Researcher: How does an antibody grip a mostly helical surface where greasy side chains sit among charges of both signs? The target is the Sulfolobus virus coat protein C-terminal domain-containing protein from an unclassified Thermoproteus.

Target sequence: MPKRKAPDNLVGETISRILDRCGVAGPMRATYHGFGRKIWSIAQKHGDQSSINDAIAQYQTHYGANPEILKIITESLLKLNYT

Starting antibody Fv: VH: QVQLQESGPGLVKPSETLSLTCTVSGGSIDEDFEWWGWIRQPPGKGLEWIGSIFSPVFPTYNPSLKSRVTISVDTSKNQFSLKMNSMTAADTAVYYCARAGARLNEKSDERLTKYFEYWGQGTLVTVSS VL: QSALTQPPSVSGAPGQRVAISCTGSSANIGIGDGVHWYQQLPRTAPKLLIYGNSNRPSGVPDRFSGSQSGTSASLVITGLQPEDEADYFCQSYDLSLKAQVFGTGTKVTVL

Predicted complex (target, then binder):
Amino acid sequence: MPKRKAPDNLVGETISRILDRCGVAGPMRATYHGFGRKIWSIAQKHGDQSSINDAIAQYQTHYGANPEILKIITESLLKLNYT
Amino acid sequence: QVQLQESGPGLVKPSETLSLTCTVSGGSIDEDFEWWGWIRQPPGKGLEWIGSIFSPVFPTYNPSLKSRVTISVDTSKNQFSLKMNSMTAADTAVYYCARAGARLNEKSDERLTKYFEYWGQGTLVTVSS
Amino acid sequence: QSALTQPPSVSGAPGQRVAISCTGSSANIGIGDGVHWYQQLPRTAPKLLIYGNSNRPSGVPDRFSGSQSGTSASLVITGLQPEDEADYFCQSYDLSLKAQVFGTGTKVTVL
């Protein structure tokens, strides 16, 4: 239960590790963190795959985010929600 | 430093299923957010990518093999595994497990470039009737 | 049959320069995802030498260098040493095959 009391710190750390391993630098790091917070919110509300897909498409189309990184963040945060 | 070790049978009969396990040490499959792969090499020949799995999440397979390949993770044992059905003599090879690196490619926004950073020593699997 | 073609062998004397070509197509090297190179010493596992066309991992000597142009890539070894005698393989993603593909391999012989 303690991890749910400070979810932003754990979510932020997870995203930062992914971005570091993928070699993401500069302003796009903030974009991916924003995406991660959106996915985490959807997961906490038991949102469906359609809502997740819409968020992925939005960030890919609007911000030019890399779709593979978006998928990695999504799947990692969904796994984190179950543990 | 991450180390990988393959284990499994060295001999498989035709039509049977190969099961191999890769044990990871010096790192955690669950916490490392890395790609874990299987590559094979027939004796005296080149390398063929079988598939990879992004731990903790999802596998990607070589389409030429995907109908008979399954890659899975056991986080409690820090292992990932290869199952390959319907083995034939053409599947005789050294099988390697590996950890893949994945990096943003400045020339393309669509895919990460993936390469195999660390390799196990390999295990020979012979398919013999 | 292989999507990436390499010369079967190249040779050089100690101290010389050798180059290994990796010839692909617009479906693989030409998409720009990066070309990677591996050294395989006899009876050993492959070892990463170069990733993303030209990056050397820690511990790889600077006499190894890589480049990519168009649909081809090249690995260059300068100051050839006896311990460089090995097989060398390139790798790229292939969009048509939807797979990571490796080159046909090149045996480097040190004379």

Modeller: It has to cover the nonpolar atoms while accommodating the charges around them. The structures and binding changes I describe are all computed, not measured. Numbering is sequential along each chain; antibody residues carry VH or VL, and unlabelled residues are the target's. Each design is compared with the parent sequence, the best so far.

Researcher: VH Val57, in CDR-H2, rests against Glu75. Should I expect VH p.Val57Ile to boost binding?

Modeller: No, expect no real change, so the parent sequence stays. Isoleucine only grazes Glu75. Elsewhere, Arg21 gains a salt bridge with VH Glu117 and loses a backbone hydrogen bond with VH Asp32. The extra carbon seems to add nothing useful.

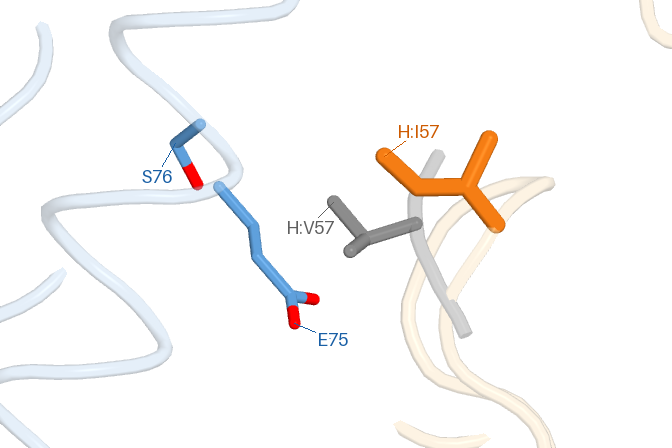
VH p.Val57Ile near Glu75 and Ser76, with the old side chain gray, the new one orange and target residues blue. The close-ups each come from a single predicted structure, whose polar contacts are dashed; only those that persist from model to model count as bonds in the text.

Researcher: VH Phe33 in CDR-H1 lies against Thr14, Ile18 and Ser76, VH Pro56 in CDR-H2 against Lys79, and VH Asp109 in CDR-H3 brushes Asn66 and Pro67. Is predicted binding stronger or weaker with VH p.Phe33Tyr/p.Pro56Asp/p.Asp109His?

Modeller: Stronger, and this becomes the parent sequence. The tyrosine meets Arg17, Ile18 and Arg21, the aspartate forms a salt bridge with Lys79, and the histidine makes a backbone hydrogen bond with Asn66. VH Val57 also reaches Lys79, VH Phe58 leaves Glu75, and VH Arg99 no longer crowds the like-charged Arg21. Better charge matching may help, but no single swap can take the credit.

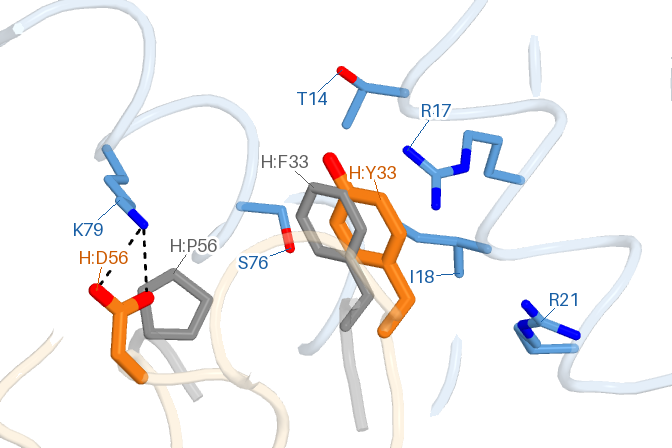
VH p.Phe33Tyr and p.Pro56Asp with Thr14, Arg17, Ile18, Arg21, Ser76 and Lys79.

Researcher: VH Glu34, in CDR-H1, forms a salt bridge with Arg21. Does VH p.Glu34Ala improve predicted binding?

Modeller: Yes, and it is carried forward. Alanine simply nestles against Arg21, while VH Arg99 comes close to that positive charge again. These contacts don't explain the gain. Perhaps stripping water from the glutamate costs more than its salt bridge repays.

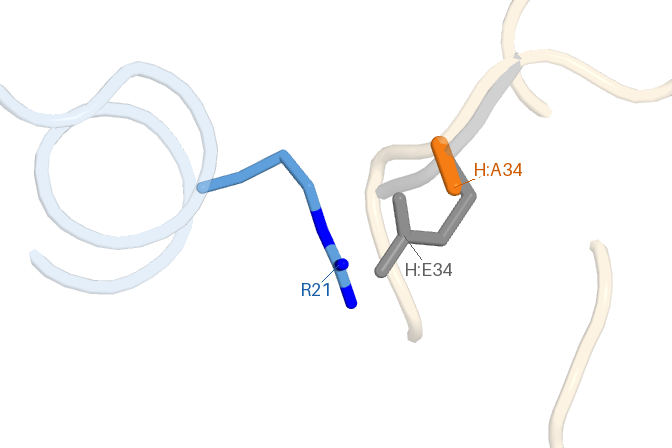
VH p.Glu34Ala beside Arg21.

Researcher: VL Ile31, in CDR-L1, has no consistent contact with the target. Can you tell me whether VL p.Ile31Ala improves or worsens binding?

Modeller: Neither; the prediction looks neutral, and the isoleucine stays. Alanine is also out of contact, which probably explains the tolerance, although VH Ala34 loses touch with Arg21.

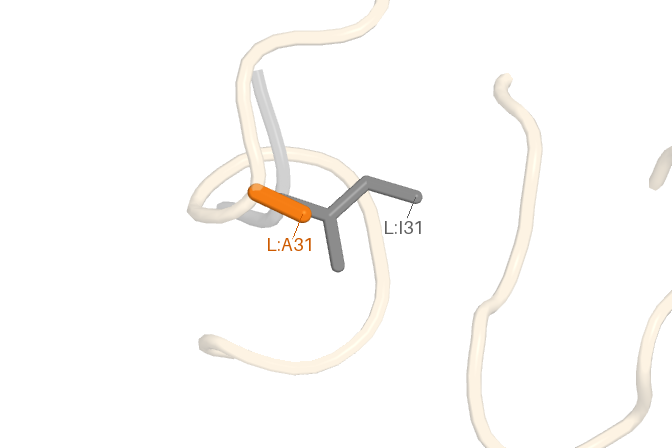
VL p.Ile31Ala, with no target residue close enough to draw.

Researcher: VH Asp30, in CDR-H1, now only skims Lys79. Should I expect VH p.Asp30Pro to boost binding?

Modeller: Yes, a boost is likely, and the parent sequence takes the proline. It makes no lasting target contact, so the reason is uncertain. Proline restricts the backbone and might hold the loop in a suitable shape.

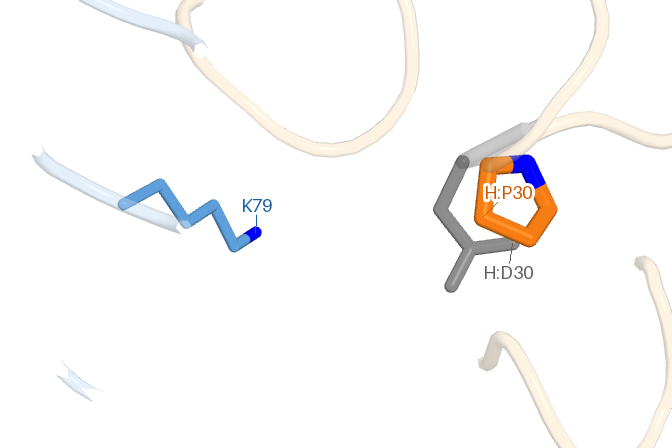
VH p.Asp30Pro with Lys79.

Researcher: VH Phe58, in CDR-H2, covers Lys71, Ile72 and Glu75. Pick the word for predicted binding with VH p.Phe58Tyr: stronger or weaker?

Modeller: Neither; about equal, so phenylalanine remains. Tyrosine covers the same residues, suggesting that the ring does the work. Glu68 gains a hydrogen bond with VH Trp35 but loses one with VH Leu112, and VH Glu110 picks up a backbone hydrogen bond with Asn66.

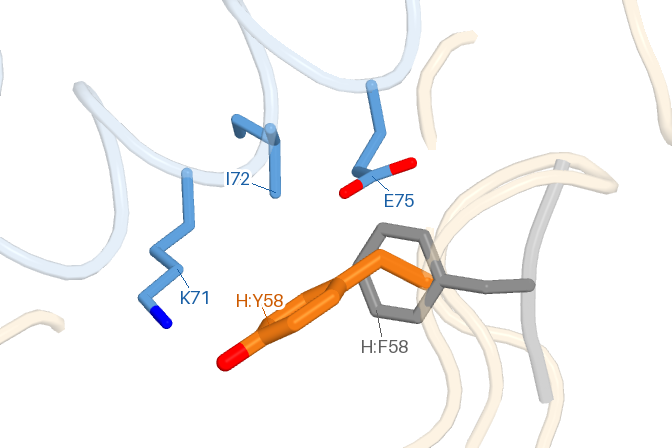
VH p.Phe58Tyr with Lys71, Ile72 and Glu75.

Researcher: VH Glu110, in CDR-H3, lightly touches Gln60, Asn66, Pro67 and Glu68. Does VH p.Glu110Ser improve predicted binding?

Modeller: No, it makes it worse, and the swap is dropped. Serine still brushes Asn66, Pro67 and Glu68 but not Gln60. So small a difference hardly accounts for the decline; the glutamate may help support its own loop.

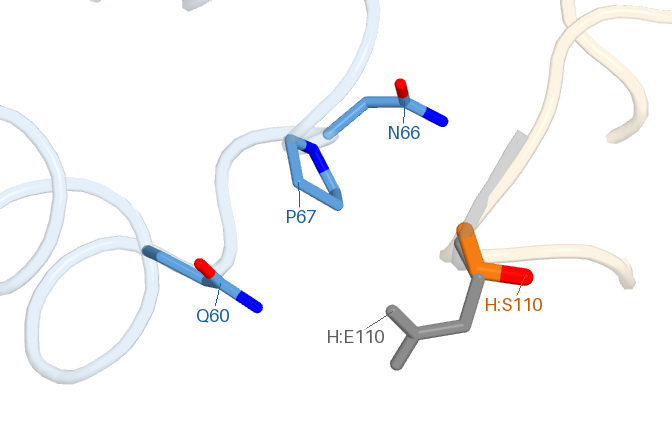
VH p.Glu110Ser with Gln60, Asn66 and Pro67.

Researcher: VH Trp35, in CDR-H1, sits against Ile72, while VL Ile31 and VL Pro57, the latter in CDR-L2, have no steady target contact. Does combining VH p.Trp35Phe with VL p.Ile31Ala/p.Pro57Ala improve or worsen predicted binding?

Modeller: It worsens it, so none is kept. The phenylalanine touches Arg21, Cys22 and Ile72, and neither alanine engages the target. VH Phe54 reaches Ile18 and VH Arg111 makes a backbone hydrogen bond with Asn66, while VH Phe58 loses Glu75. Since VL p.Ile31Ala looks neutral alone, suspicion falls on the smaller ring or the lost proline, which this design cannot separate.

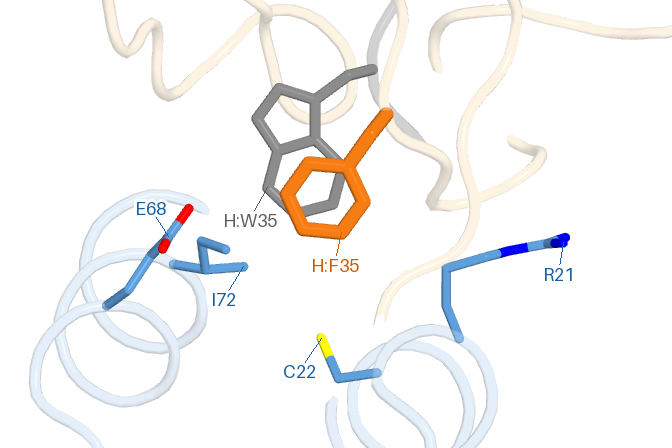
VH p.Trp35Phe with Arg21, Cys22, Glu68 and Ile72.

Researcher: VH Gly101, in CDR-H3, makes no regular contact with the target. Should I expect VH p.Gly101Ser to boost binding?

Modeller: No, expect no change, and the parent sequence keeps glycine. Serine finds no steady partner on the target either. There seems to be room for a small side chain, but no reward.

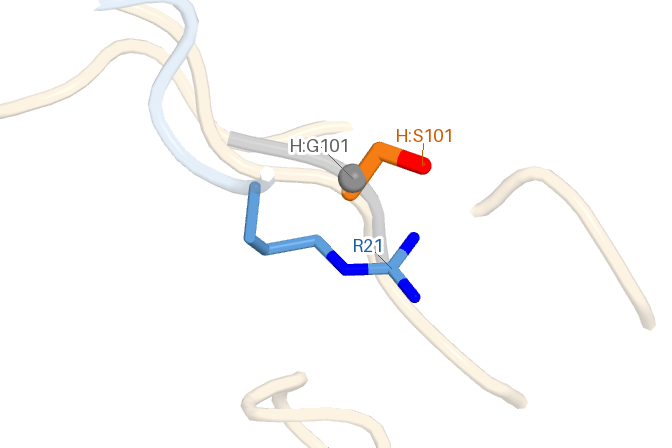
VH p.Gly101Ser with Arg21.

Researcher: VH Tyr33 currently lies across Thr14, Arg17 and Ile18. Is predicted binding stronger or weaker with VH p.Tyr33Arg?

Modeller: Much weaker, so tyrosine stays. Arginine meets Arg17 and Ile18 but loses Thr14, and VH Leu104 comes away from Val24. The likely trouble is trading a broad ring that covers Ile18 for a positive charge near Arg17 and Arg21.

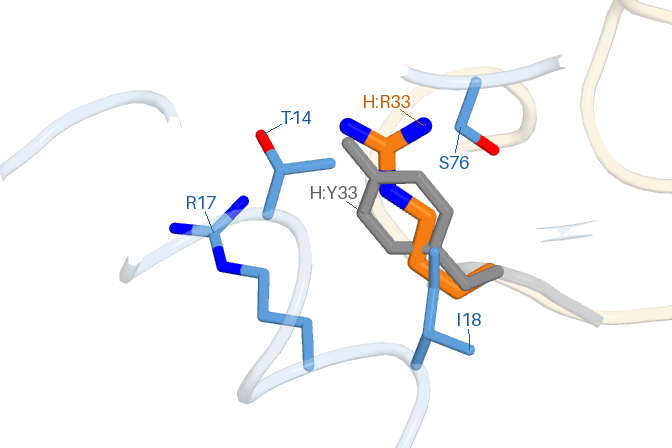
VH p.Tyr33Arg with Thr14, Arg17, Ile18 and Ser76.

Researcher: VH Val57 now leans on both Glu75 and Lys79. Does VH p.Val57Asn improve predicted binding?

Modeller: No, it makes it far worse, and valine is retained. Asparagine holds no steady contact with the target. With isoleucine tolerated, this position appears to favor a branched nonpolar side chain, probably against the carbon stems of those charged residues.

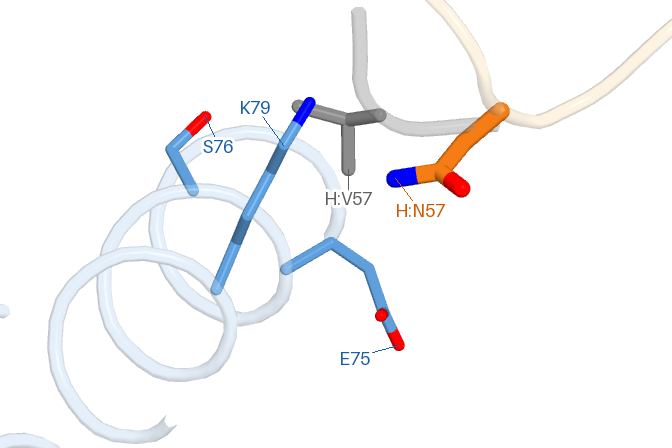
VH p.Val57Asn with Glu75, Ser76 and Lys79.

Researcher: VH Asp56 engages Lys79 through packing, a salt bridge and a backbone hydrogen bond. Can you tell me whether VH p.Asp56Glu improves or worsens predicted binding?

Modeller: It worsens it, so aspartate stays. Glutamate keeps the packing and salt bridge but loses the hydrogen bond. The charge is identical, so the extra methylene probably spoils the geometry.

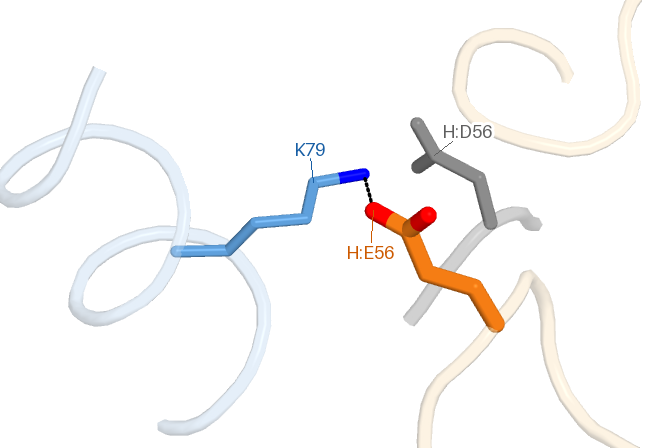
VH p.Asp56Glu with Lys79.

Researcher: Back to VH Glu110 and its light contacts with Gln60, Asn66, Pro67 and Glu68. Should I expect VH p.Glu110Arg to boost binding?

Modeller: No, expect a decline; the parent sequence is unchanged. Arginine only grazes Asn66, VH Phe58 loses Glu75, and VH Leu112 loses its backbone hydrogen bond with Glu68. A short neutral residue and a long positive one both fare worse, which suggests that glutamate itself matters, perhaps for loop shape.

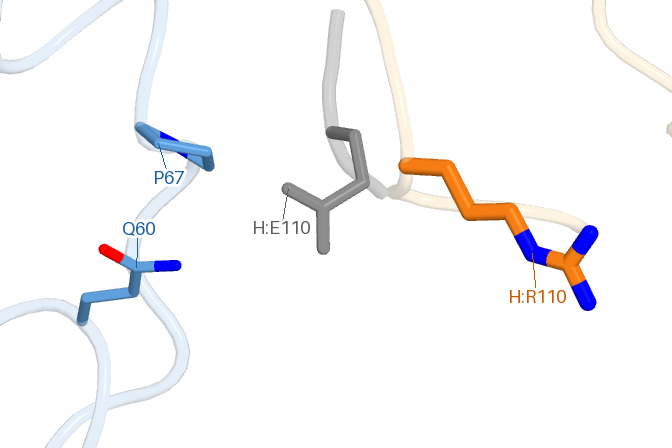
VH p.Glu110Arg with Gln60 and Pro67.

Researcher: VH Phe54, in CDR-H2, presses against Ile72. Which word fits predicted binding with VH p.Phe54Leu: stronger or weaker?

Modeller: Weaker, by a large margin, and the swap is discarded. Leucine still touches Ile72, but VH Phe58 loses Glu75. Being nonpolar seems insufficient here: the flat ring may fill the space better and brace its neighbors.

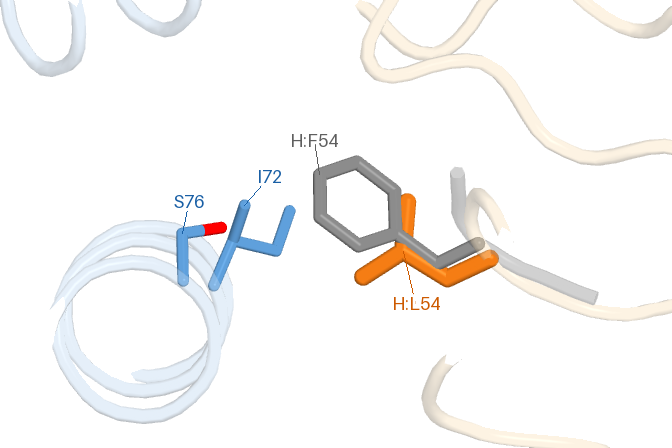
VH p.Phe54Leu with Ile72 and Ser76.

Researcher: VH Leu112, in CDR-H3, fits against Cys22, Glu68 and Ile69 and makes a backbone hydrogen bond with Glu68. Does VH p.Leu112Tyr improve predicted binding?

Modeller: No, it makes it much worse, so leucine remains. Tyrosine contacts Asn66, Glu68 and Ile69 and hydrogen-bonds to Glu68, but gives up Cys22. VH Leu104 loses Asn66, while VH Phe54 reaches Ile18, VH Phe58 reaches Glu68, and VH Ala102 forms a backbone hydrogen bond with Arg21. I infer that the bulkier ring fits poorly and shifts the interface, at a cost those new contacts don't repay.

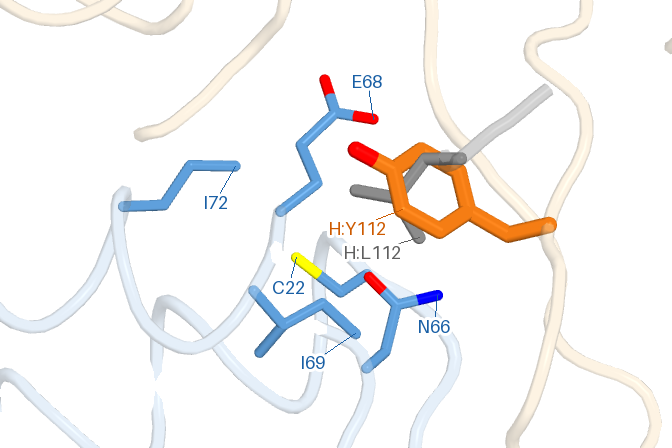
VH p.Leu112Tyr with Cys22, Asn66, Glu68, Ile69 and Ile72.

Researcher: VL Gly34, in CDR-L1, has no persistent target contact. Can you tell me whether VL p.Gly34Glu improves or worsens predicted binding?

Modeller: It improves it, and the swap joins the parent sequence. Glutamate makes no steady target contact either, and VH Leu104 loses Asn66 and Ile69, so the contacts offer no explanation. An indirect effect on loop shape or charge is possible.

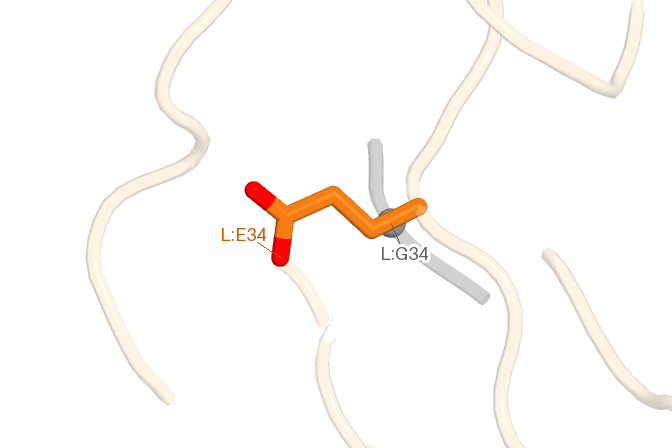
VL p.Gly34Glu, with no target residue close enough to draw.

Researcher: Which design is best overall?

Modeller: The one carrying VH p.Asp30Pro/p.Phe33Tyr/p.Glu34Ala/p.Pro56Asp/p.Asp109His and VL p.Gly34Glu. Its predicted binding is far better than the starting antibody's, and its interface is modelled with confidence.

Its sequence is: VH: QVQLQESGPGLVKPSETLSLTCTVSGGSIPEDYAWWGWIRQPPGKGLEWIGSIFSDVFPTYNPSLKSRVTISVDTSKNQFSLKMNSMTAADTAVYYCARAGARLNEKSHERLTKYFEYWGQGTLVTVSS VL: QSALTQPPSVSGAPGQRVAISCTGSSANIGIGDEVHWYQQLPRTAPKLLIYGNSNRPSGVPDRFSGSQSGTSASLVITGLQPEDEADYFCQSYDLSLKAQVFGTGTKVTVL

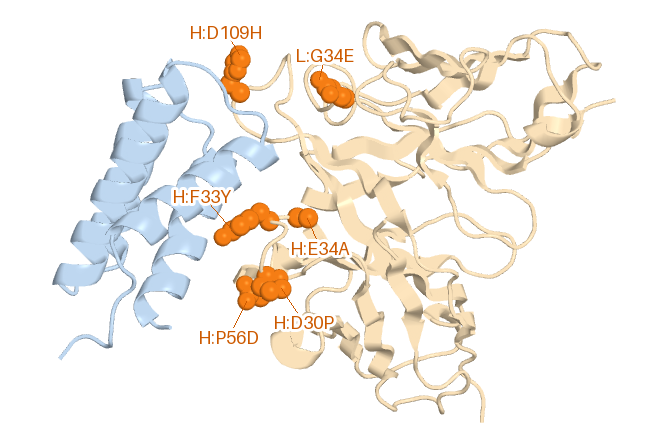
The whole final complex, with the target pale blue, the antibody pale orange and side chains that differ from the start as orange spheres.

Researcher: So what does this target want from a binder?

Modeller: The predictions favor a closely fitted nonpolar core, here supplied by VH. That means aromatic rings at VH Trp35, VH Phe54 and VH Phe58 around Ile72, with tyrosine also tolerated at VH 58. VH Tyr33 covers Thr14, Arg17, Ile18 and Arg21, VH Leu112 fits against Cys22 and Ile69, and valine or isoleucine at VH 57 sits by Glu75.

Around that core, they favor the short VH Asp56 paired with Lys79 and glutamate at VH 110 beside Pro67. VH Lys114 pairs with Glu68 and VH Asp32 hydrogen-bonds to Arg21, though no swap tests either. VH Pro30, VH Ala34 and VL Glu34 are also favored, for reasons the contacts leave unclear.

They argue against arginine at VH 33, leucine at VH 54, glutamate at VH 56, asparagine at VH 57, serine or arginine at VH 110, and tyrosine at VH 112. Shape appears to matter as much as charge, and a salt bridge is not automatically worth keeping.